User: The target is the transcription elongation factor GreA from Mycoplasmatota, or possibly one domain of it, and the binder is a 92-residue minibinder.

Target sequence: MELNKNYLTQEGFKQLEKELENLIQVKRPEIIRLLQEARDQGDLSENADYDAAKAQQGEIETRIAEIQDILANAKLISDHQAKTKVTKVSLGSTVEIYDYSSKSNEKYTIVGTLEANPEEHKISNESPLALAIYGRLIGDECDVVGIEVPYRVKILKISNR

Starting binder: NLIVSFYLSILKPLVSISNLLFRIRDEISKKEDDDDVDEEEIDFQKNIVYKILAIVTAMTLLVIEKLDYYDYHHPDDDHVLEQDYDVNTSDQ

Here is the predicted structure of the unmutated complex.
């Protein structure tokens, strides 16, 4: 069962892309040069430097093939990335926050000012709380200001659509 | 030496194609910043690029192994692999 290899965050995917490029453009040429230098020492059957360089080459080529297989199956990564992309607070987002002043969790949906309804937990996108959290990510701590008693909140969850 | 010359003539295009594929990947990545773009189409384009890159990388490895084999069994041509890698720079 290899399904977990194909589920990467957008950050994880980007890191593998950088690693693949480094392996192909930097590490592979370096190991080929090291193999040439080891061969210049003579008898390859008893050359420890050649054996070590050849082992390193095998590791590099194996990692290249592994990364290429992971990246070529990005369809599964895209489904996971699509879920990750909804992490920013935007218009229409439902956001769960931790209010440090009240020490409680609160859940709000950001809507246009005409659609605001406190009883349905719908806050205006122009409200002080909405302005503080707009464009922020899960885990960010924000200061709600522009009111008589400023307070701090932490974004726990974001759900779009 | 015809065999060595043949593999040398293949290696340079393979390296160039690999570099082109990375440039294409970079162009596709620029499209990800555009909110109007279909995310499934971007992922599909990236999948195609990486599948082609895997083929090119595998072919490059086979060529390098053939040059290494002929260099190992034909020591009179002992500078072949070093020259081939210098070709990655256009001013070699």
């Amino acid at each position: 069962m290899e399904l977990n290899k194909n589920y990467l965050t957008q950050e994880g995917f980007k890191q593998l892309e950088k690693e693949l490029e480094n392996l192909i453009q930097v590490k592979r040429p370096e190991i080929i040069r090291l193999l040439q230098e080891a061969r210049d020492q003579g008898d390859l059957s008893e050359n420890a430097d050649y054996d070590a360089a050849k082992a390193q080459q095998g590791e590099i080529e194996t990692r290249i093939a592994e990364i290429q297989d992971i990246l070529a199956n990005a369809k599964l990564i895209s489904d996971h990335q699509a879920k990750t992309k909804v992490t920013k607070v935007s218009l229409g987002s439902t956001v769960e926050i931790y209010d440090y002043s009240s020490k409680s969790n609160e859940k709000y949906t950001i809507v246009g000012t005409l659609e605001a309804n406190p009883e349905e937990h719908k806050i205006s996108n122009e409200s002080p709380l909405a302005l503080a959290i707009y464009g922020r990510l899960i885990g960010d701590e924000c200061d709600v200001v522009g009111i008589e008693v400023p307070y701090r909140v932490k974004i726990l969850k974001i759900s779009n659509r | 030496n015809l065999i060595v010359s043949f593999y040398l003539s293949i290696l340079k295009p393979l390296v160039s194609i690999s570099n082109l594929l990375f440039r294409i990947r970079d162009e596709i990545s620029k499209k990800e910043d555009d909110d109007d773009v279909d995310e499934e189409e971007i992922d599909f384009q990236k999948n195609i690029v990486y599948k082609i890159l895997a083929i090119v990388t595998a072919m490059t490895l086979l060529v390098i192994e053939k040059l290494d084999y002929y260099d190992y069994h034909h020591p009179d041509d002992d500078h072949v692999l070093e020259q081939d890698y210098d070709v990655n720079t256009s001013d070699q």

What is the site like?

Expert: It is mostly helical, with nonpolar target residues such as F13, L20, I24 and L71 among charged ones such as E17, E21, R39 and K54. The binder lies against it through helix 2, helped by helices 1 and 3. All structures and binding outcomes here are computed predictions, not measurements.

User: The starting binder is the running best. Its K51, in helix 2, rests against target A72. Which way does binding move with K51W?

Expert: Downward: predicted binding deteriorates, and the variant has no reliable placement on the target. A bulky indole may fit poorly where the slender lysine lies.

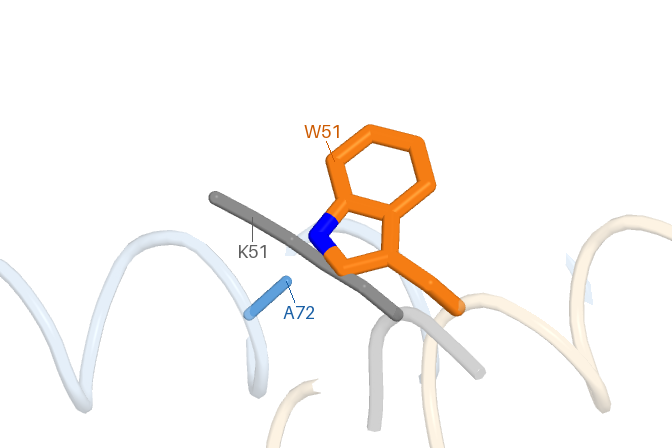
K51W beside target A72, with the old side chain gray, the new one orange and the target residue blue. Dashes in these pictures mark polar contacts in a single prediction; the text counts only contacts that most of the models share.

User: Binder F22, in helix 1, lies against target E21, I24 and Q25. Does F22Y reduce affinity?

Expert: Yes, predicted affinity decreases. The complex is too uncertain to show new contacts, but the added hydroxyl may be hard to accommodate where the plain ring sits.

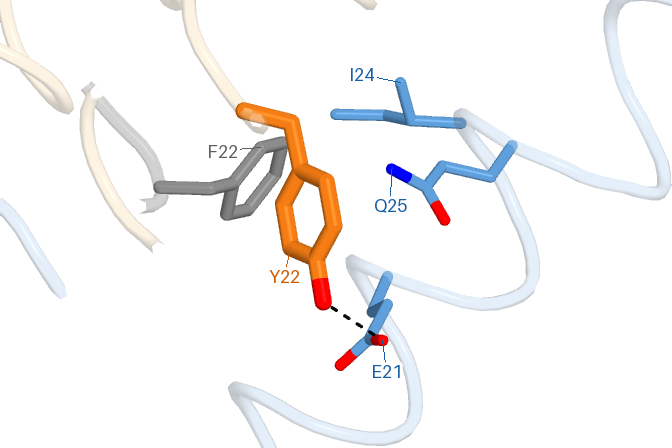
F22Y with target E21, I24 and Q25.

User: Binder R25, in helix 1, forms a salt bridge with target E21. True or false: R25N costs some binding.

Expert: True, binding is predicted to weaken, and no clear docking emerges. Asparagine is short and neutral, so it probably cannot replace arginine's pairing with the glutamate.

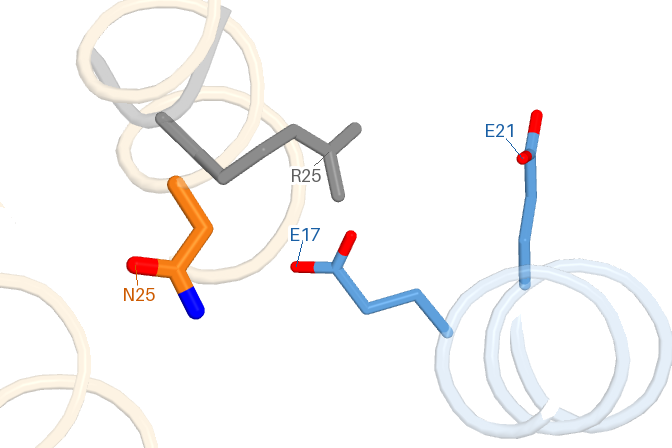
R25N with target E17 and E21.

User: Binder Y50, in helix 2, touches target E17, L20 and L71 and hydrogen-bonds to E17. What direction does binding take with Y50F?

Expert: Downward in the prediction, with the binder's position left unresolved. Phenylalanine keeps the ring and lacks only the hydroxyl, which suggests that the hydrogen bond to target E17 matters.

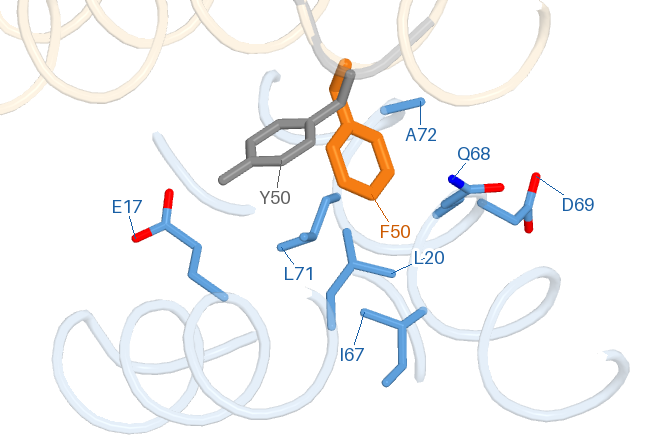
Y50F laid onto the earlier design's pose, with target residues including E17, L20 and L71.

User: Binder Y72, in helix 2, leans on L44 in a target loop. Does Y72M lower affinity?

Expert: No, predicted affinity seems steady. The methionine meets the target's Y50 instead, so one nonpolar contact may substitute for another. The replacement is not carried forward.

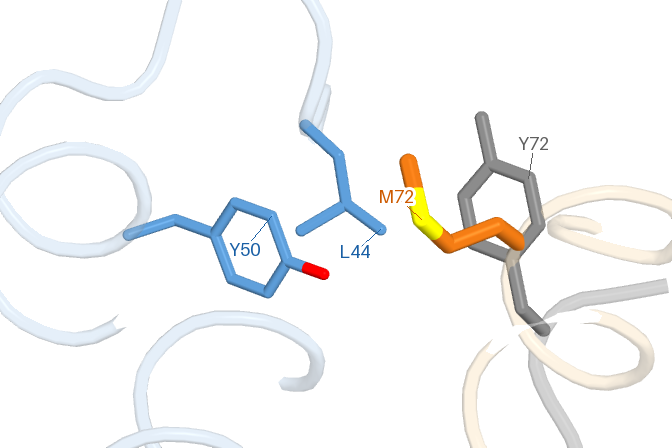
Y72M with target L44 and Y50.

User: Binder Q45, in helix 2, has no lasting contact with the target. True or false: Q45R weakens binding.

Expert: False; modelled binding is retained. Arginine finds no steady partner either, which may explain the indifference, although the binder shifts and its Y85 leaves target I32. The running best stays as it is.

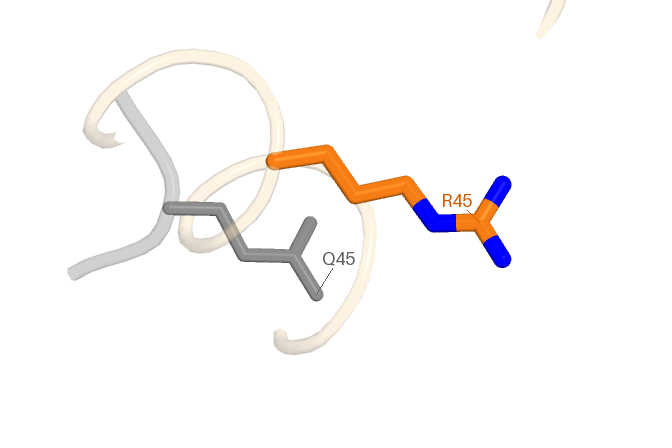
Q45R, with no target residue near enough to be drawn.

User: Binder D68, in helix 2, makes salt bridges with target R39 and K54. Which way does D68T move binding?

Expert: Neither way, as predicted binding is about the same. Threonine rests against target K54 without the salt bridges, suggesting that they bring little net benefit here, as is common for charge pairs exposed to water. It is not kept.

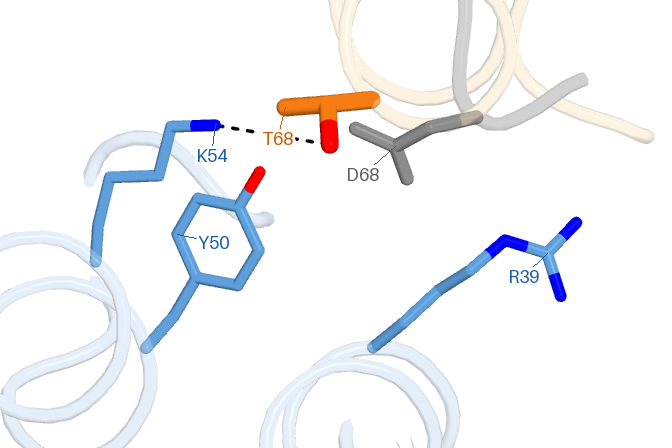
D68T with target R39, Y50 and K54.

User: In helix 2, binder E39 grazes target S78, while binder Y50 bonds to target E17 and touches L20 and L71. Does E39D+Y50F reduce affinity?

Expert: Yes, computed affinity falls, and there is no dependable bound arrangement. Y50F is unfavorable alone, so the missing hydroxyl could be enough to explain this. The effect of E39D cannot be separated out.

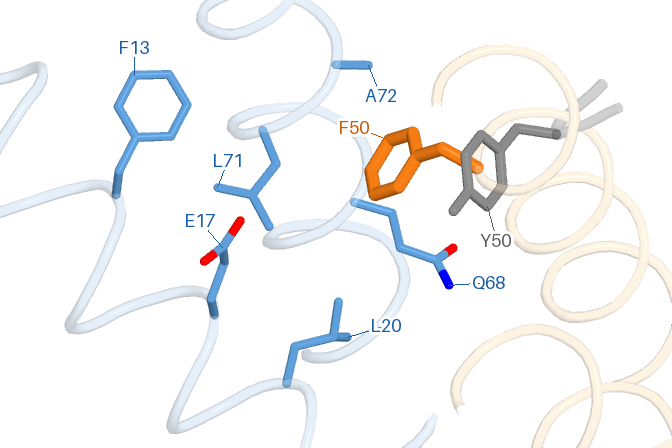
Y50F with target residues including F13, E17, L20 and L71.

User: Binder L81, in helix 3, sits against target Q36. True or false: L81I sacrifices some binding.

Expert: False; binding is expected to hold. Isoleucine, which branches nearer the backbone, makes no consistent target contact, so the touch on Q36 seems dispensable. The running best keeps its leucine.

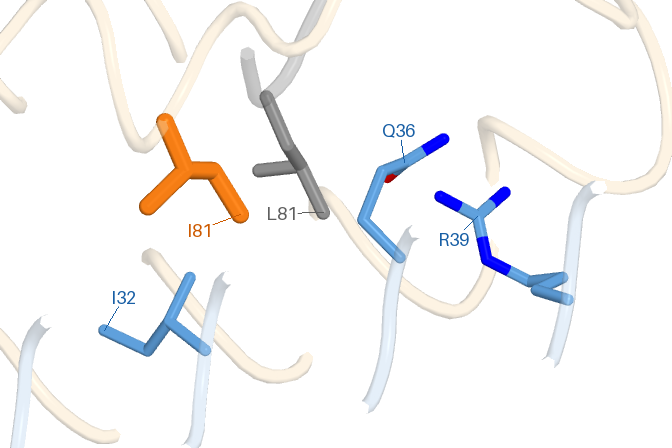
L81I with target I32, Q36 and R39.

User: L81F puts a ring in place of that same leucine next to target Q36. In which direction does binding change?

Expert: There is no predicted change. Phenylalanine also lacks a steady contact. Elsewhere, binder N19 gains a hydrogen bond to target Q25 and binder F22 reaches target L20, but binder D26 nears the like charge of target E21 and binder Y85 loses target I32. These effects may cancel, and L81F is set aside.

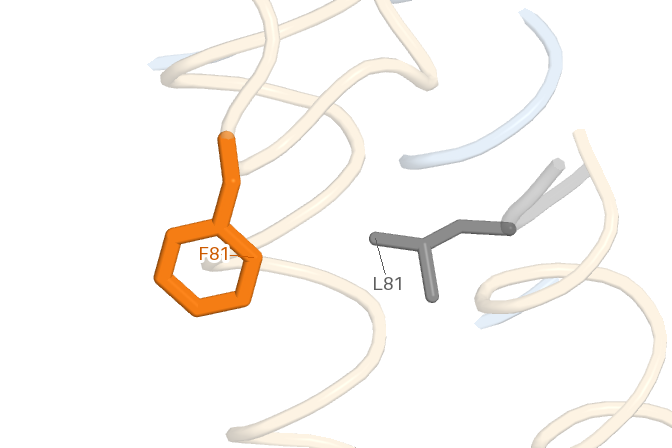
L81F with the old binder laid onto the new pose and no target residue close enough to draw.

User: Does R25Y, replacing the binder arginine paired with target E21, reduce affinity?

Expert: Yes, modelled affinity drops, and the binder has no settled position. Tyrosine offers bulk but no charge. Since asparagine also fares worse, the positive charge is probably what suits this acidic patch.

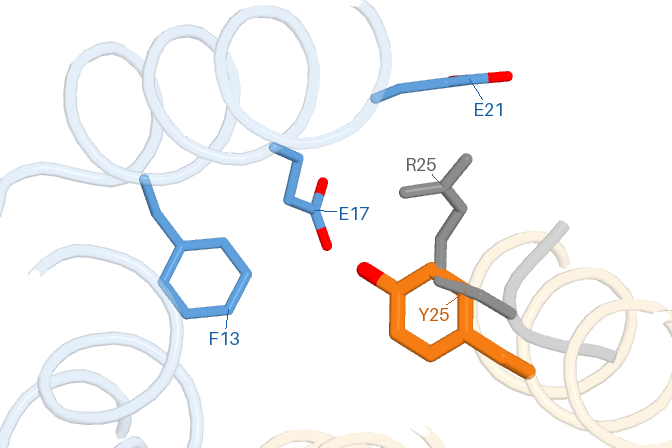
R25Y laid onto the earlier design's pose, with target F13, E17 and E21.

User: Binder Y50 spans target E17, L20 and L71. True or false: Y50R costs binding.

Expert: True, a loss is predicted, with no trustworthy contacts to inspect. Arginine could in principle pair with target E17, but is probably a poor match for the leucines. Together with Y50F, this suggests that the site favors both ring and hydroxyl.

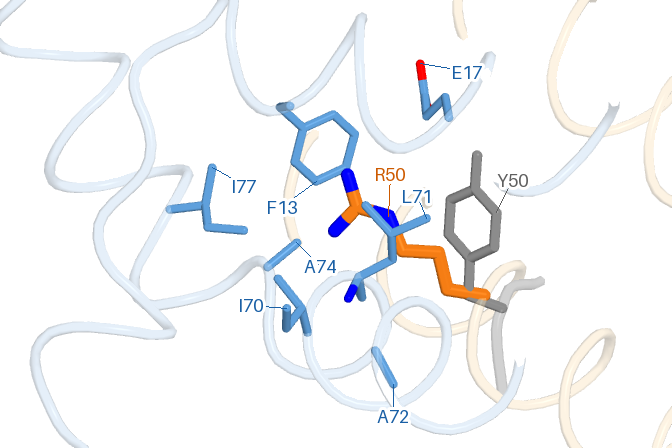
Y50R laid onto the earlier design's pose, with target residues including F13, E17 and L71.

User: Binder S18, in helix 1, has no regular partner on the target. Which way does binding go with S18R?

Expert: Downward: predicted binding worsens and the docking becomes uncertain. The contacts do not explain this, though a long, charged side chain might crowd the nearby interface.

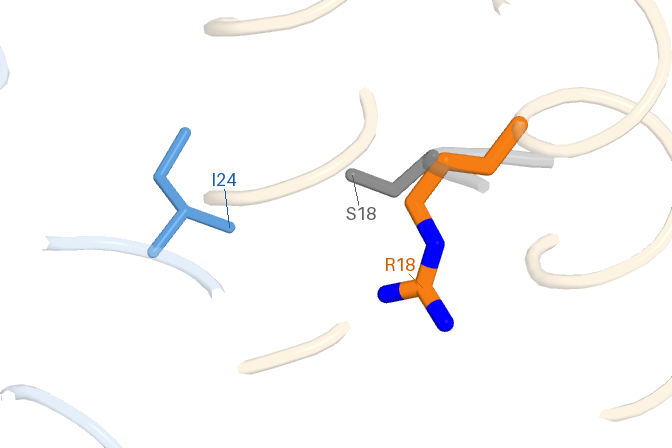
S18R laid onto the earlier design's pose, with target I24.

User: Does K51I, at the binder lysine lying on target A72, lower affinity?

Expert: Yes, affinity is predicted to decline, and no convincing complex emerges. Both isoleucine and tryptophan fare worse, so lysine's flexibility or charge may matter, although its contact with an alanine does not reveal which.

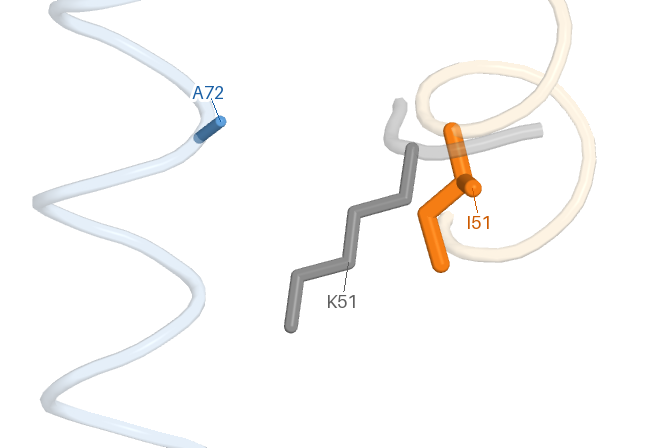
K51I with target A72.

User: Binder F22 covers target E21, I24 and Q25, and binder L61, in helix 2, touches target E61. True or false: F22Y+L61N loses binding.

Expert: True, computed binding weakens, leaving the interface undefined. F22Y alone is also unfavorable, so its hydroxyl may again be responsible. L61N removes nonpolar surface, but this trial cannot show whether that adds harm.

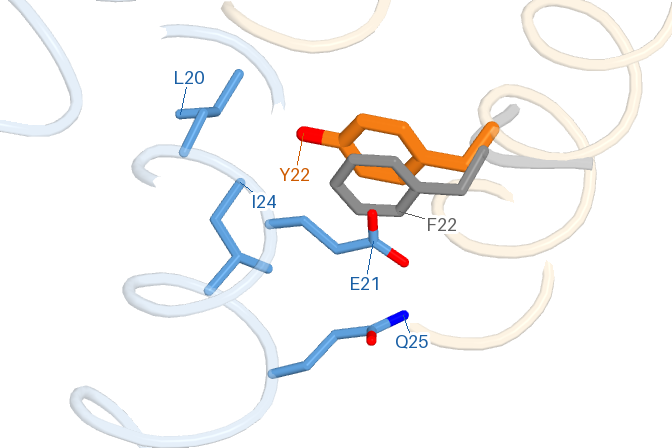
F22Y laid onto the earlier design's pose, with target L20, E21, I24 and Q25.

User: The running best is still the starting binder. In helix 2, its T60 just brushes target R28, and its D68 pairs with target R39 and K54. What direction does binding take with T60E+D68E?

Expert: Upward: predicted binding improves greatly, and this becomes the running best. Binder E60 forms a salt bridge with target R28. Binder E68 keeps the bridge to target K54, gives up R39 and hydrogen-bonds to Q57. Farther away, binder E32 gains a hydrogen bond to target Q10.

Glutamate probably supplies the charge and reach that threonine lacks at position 60, while its extra methylene may let position 68 meet different partners. Neither replacement is tried alone, so the credit belongs to the pair.

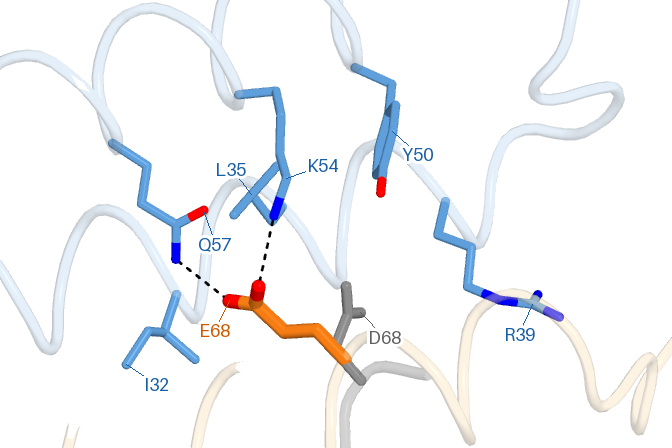
D68E with target residues including R39, K54 and Q57.

User: In that running best, D43 in helix 2 lies against target L76. Does adding D43L reduce affinity?

Expert: No, predicted affinity increases, and D43L joins the running best. Leucine settles against target F13 and K75. An aromatic ring and the hydrocarbon stem of a lysine are likely better neighbors for leucine than for a carboxylate, which is costly to take out of water.

Meanwhile, binder E32 trades its hydrogen bond to target Q10 for a salt bridge with K14. The hydrogen bonds from binder E39 to target S78 and from binder N47 to the backbone of target A74 are lost.

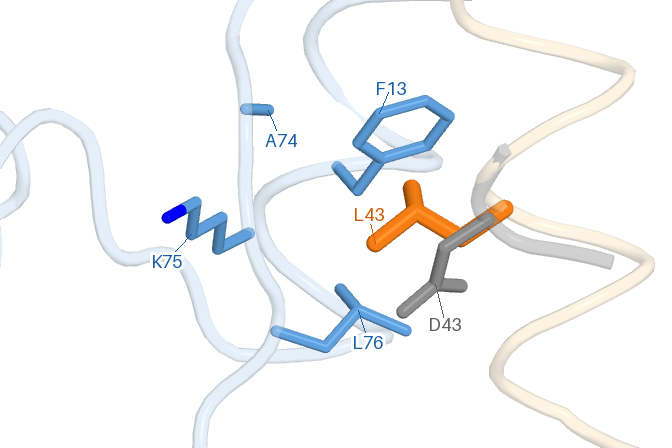
D43L with target F13, A74, K75 and L76.

User: Binder D84, in helix 3, makes no sustained target contact. True or false: adding D84I costs some binding.

Expert: False; it gains predicted binding and is carried forward. Isoleucine lies against target I32, probably giving that nonpolar side chain cover that aspartate cannot offer. Nearby, binder L81 picks up target L35 and binder Y85 picks up target R33. Binder I64 leaves target I32, and binder D71 loses a backbone hydrogen bond to target R39, but the closer fit of helix 3 seems to outweigh these losses.

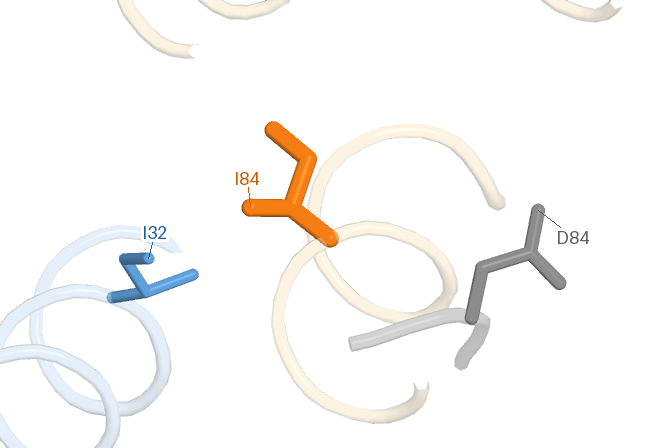
D84I with target I32, the old binder laid onto the new pose.

User: Which design is best overall?

Expert: The one carrying D43L+T60E+D68E+D84I. Its predicted binding is far better than that of the starting binder, and its interface is modelled with confidence.

Final binder: NLIVSFYLSILKPLVSISNLLFRIRDEISKKEDDDDVDEEEILFQKNIVYKILAIVTAMELLVIEKLEYYDYHHPDDDHVLEQIYDVNTSDQ

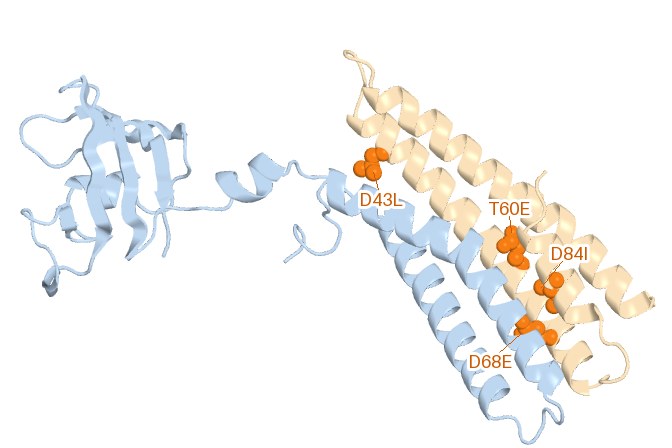
The whole final complex, with the target pale blue, the binder pale orange and the side chains that differ from the start as orange spheres.

User: What does this target want from a binder?

Expert: The predictions favor a long helix that matches the target's alternating nonpolar and charged patches, supported by the other helices. Binder position 50 does best as tyrosine, lying against target F13, L20 and L71 and hydrogen-bonding to E17. Binder position 22 favors phenylalanine against target I24, position 25 arginine beside target E17 and E21, and position 51 lysine over target A72.

Along the basic stretch, the predictions favor glutamates at binder positions 60 and 68, taken together, facing target R28 and K54. They also prefer branched nonpolar side chains to aspartate at binder positions 43 and 84, with leucine by target F13 and isoleucine by target I32. Binder positions 45, 72 and 81 tolerate the replacements tried, without predicted gain.

The predictions argue against removing the binder's charge at 25, losing the hydroxyl or ring at 50, adding a hydroxyl at 22, putting tryptophan or isoleucine at 51, or placing arginine at 18.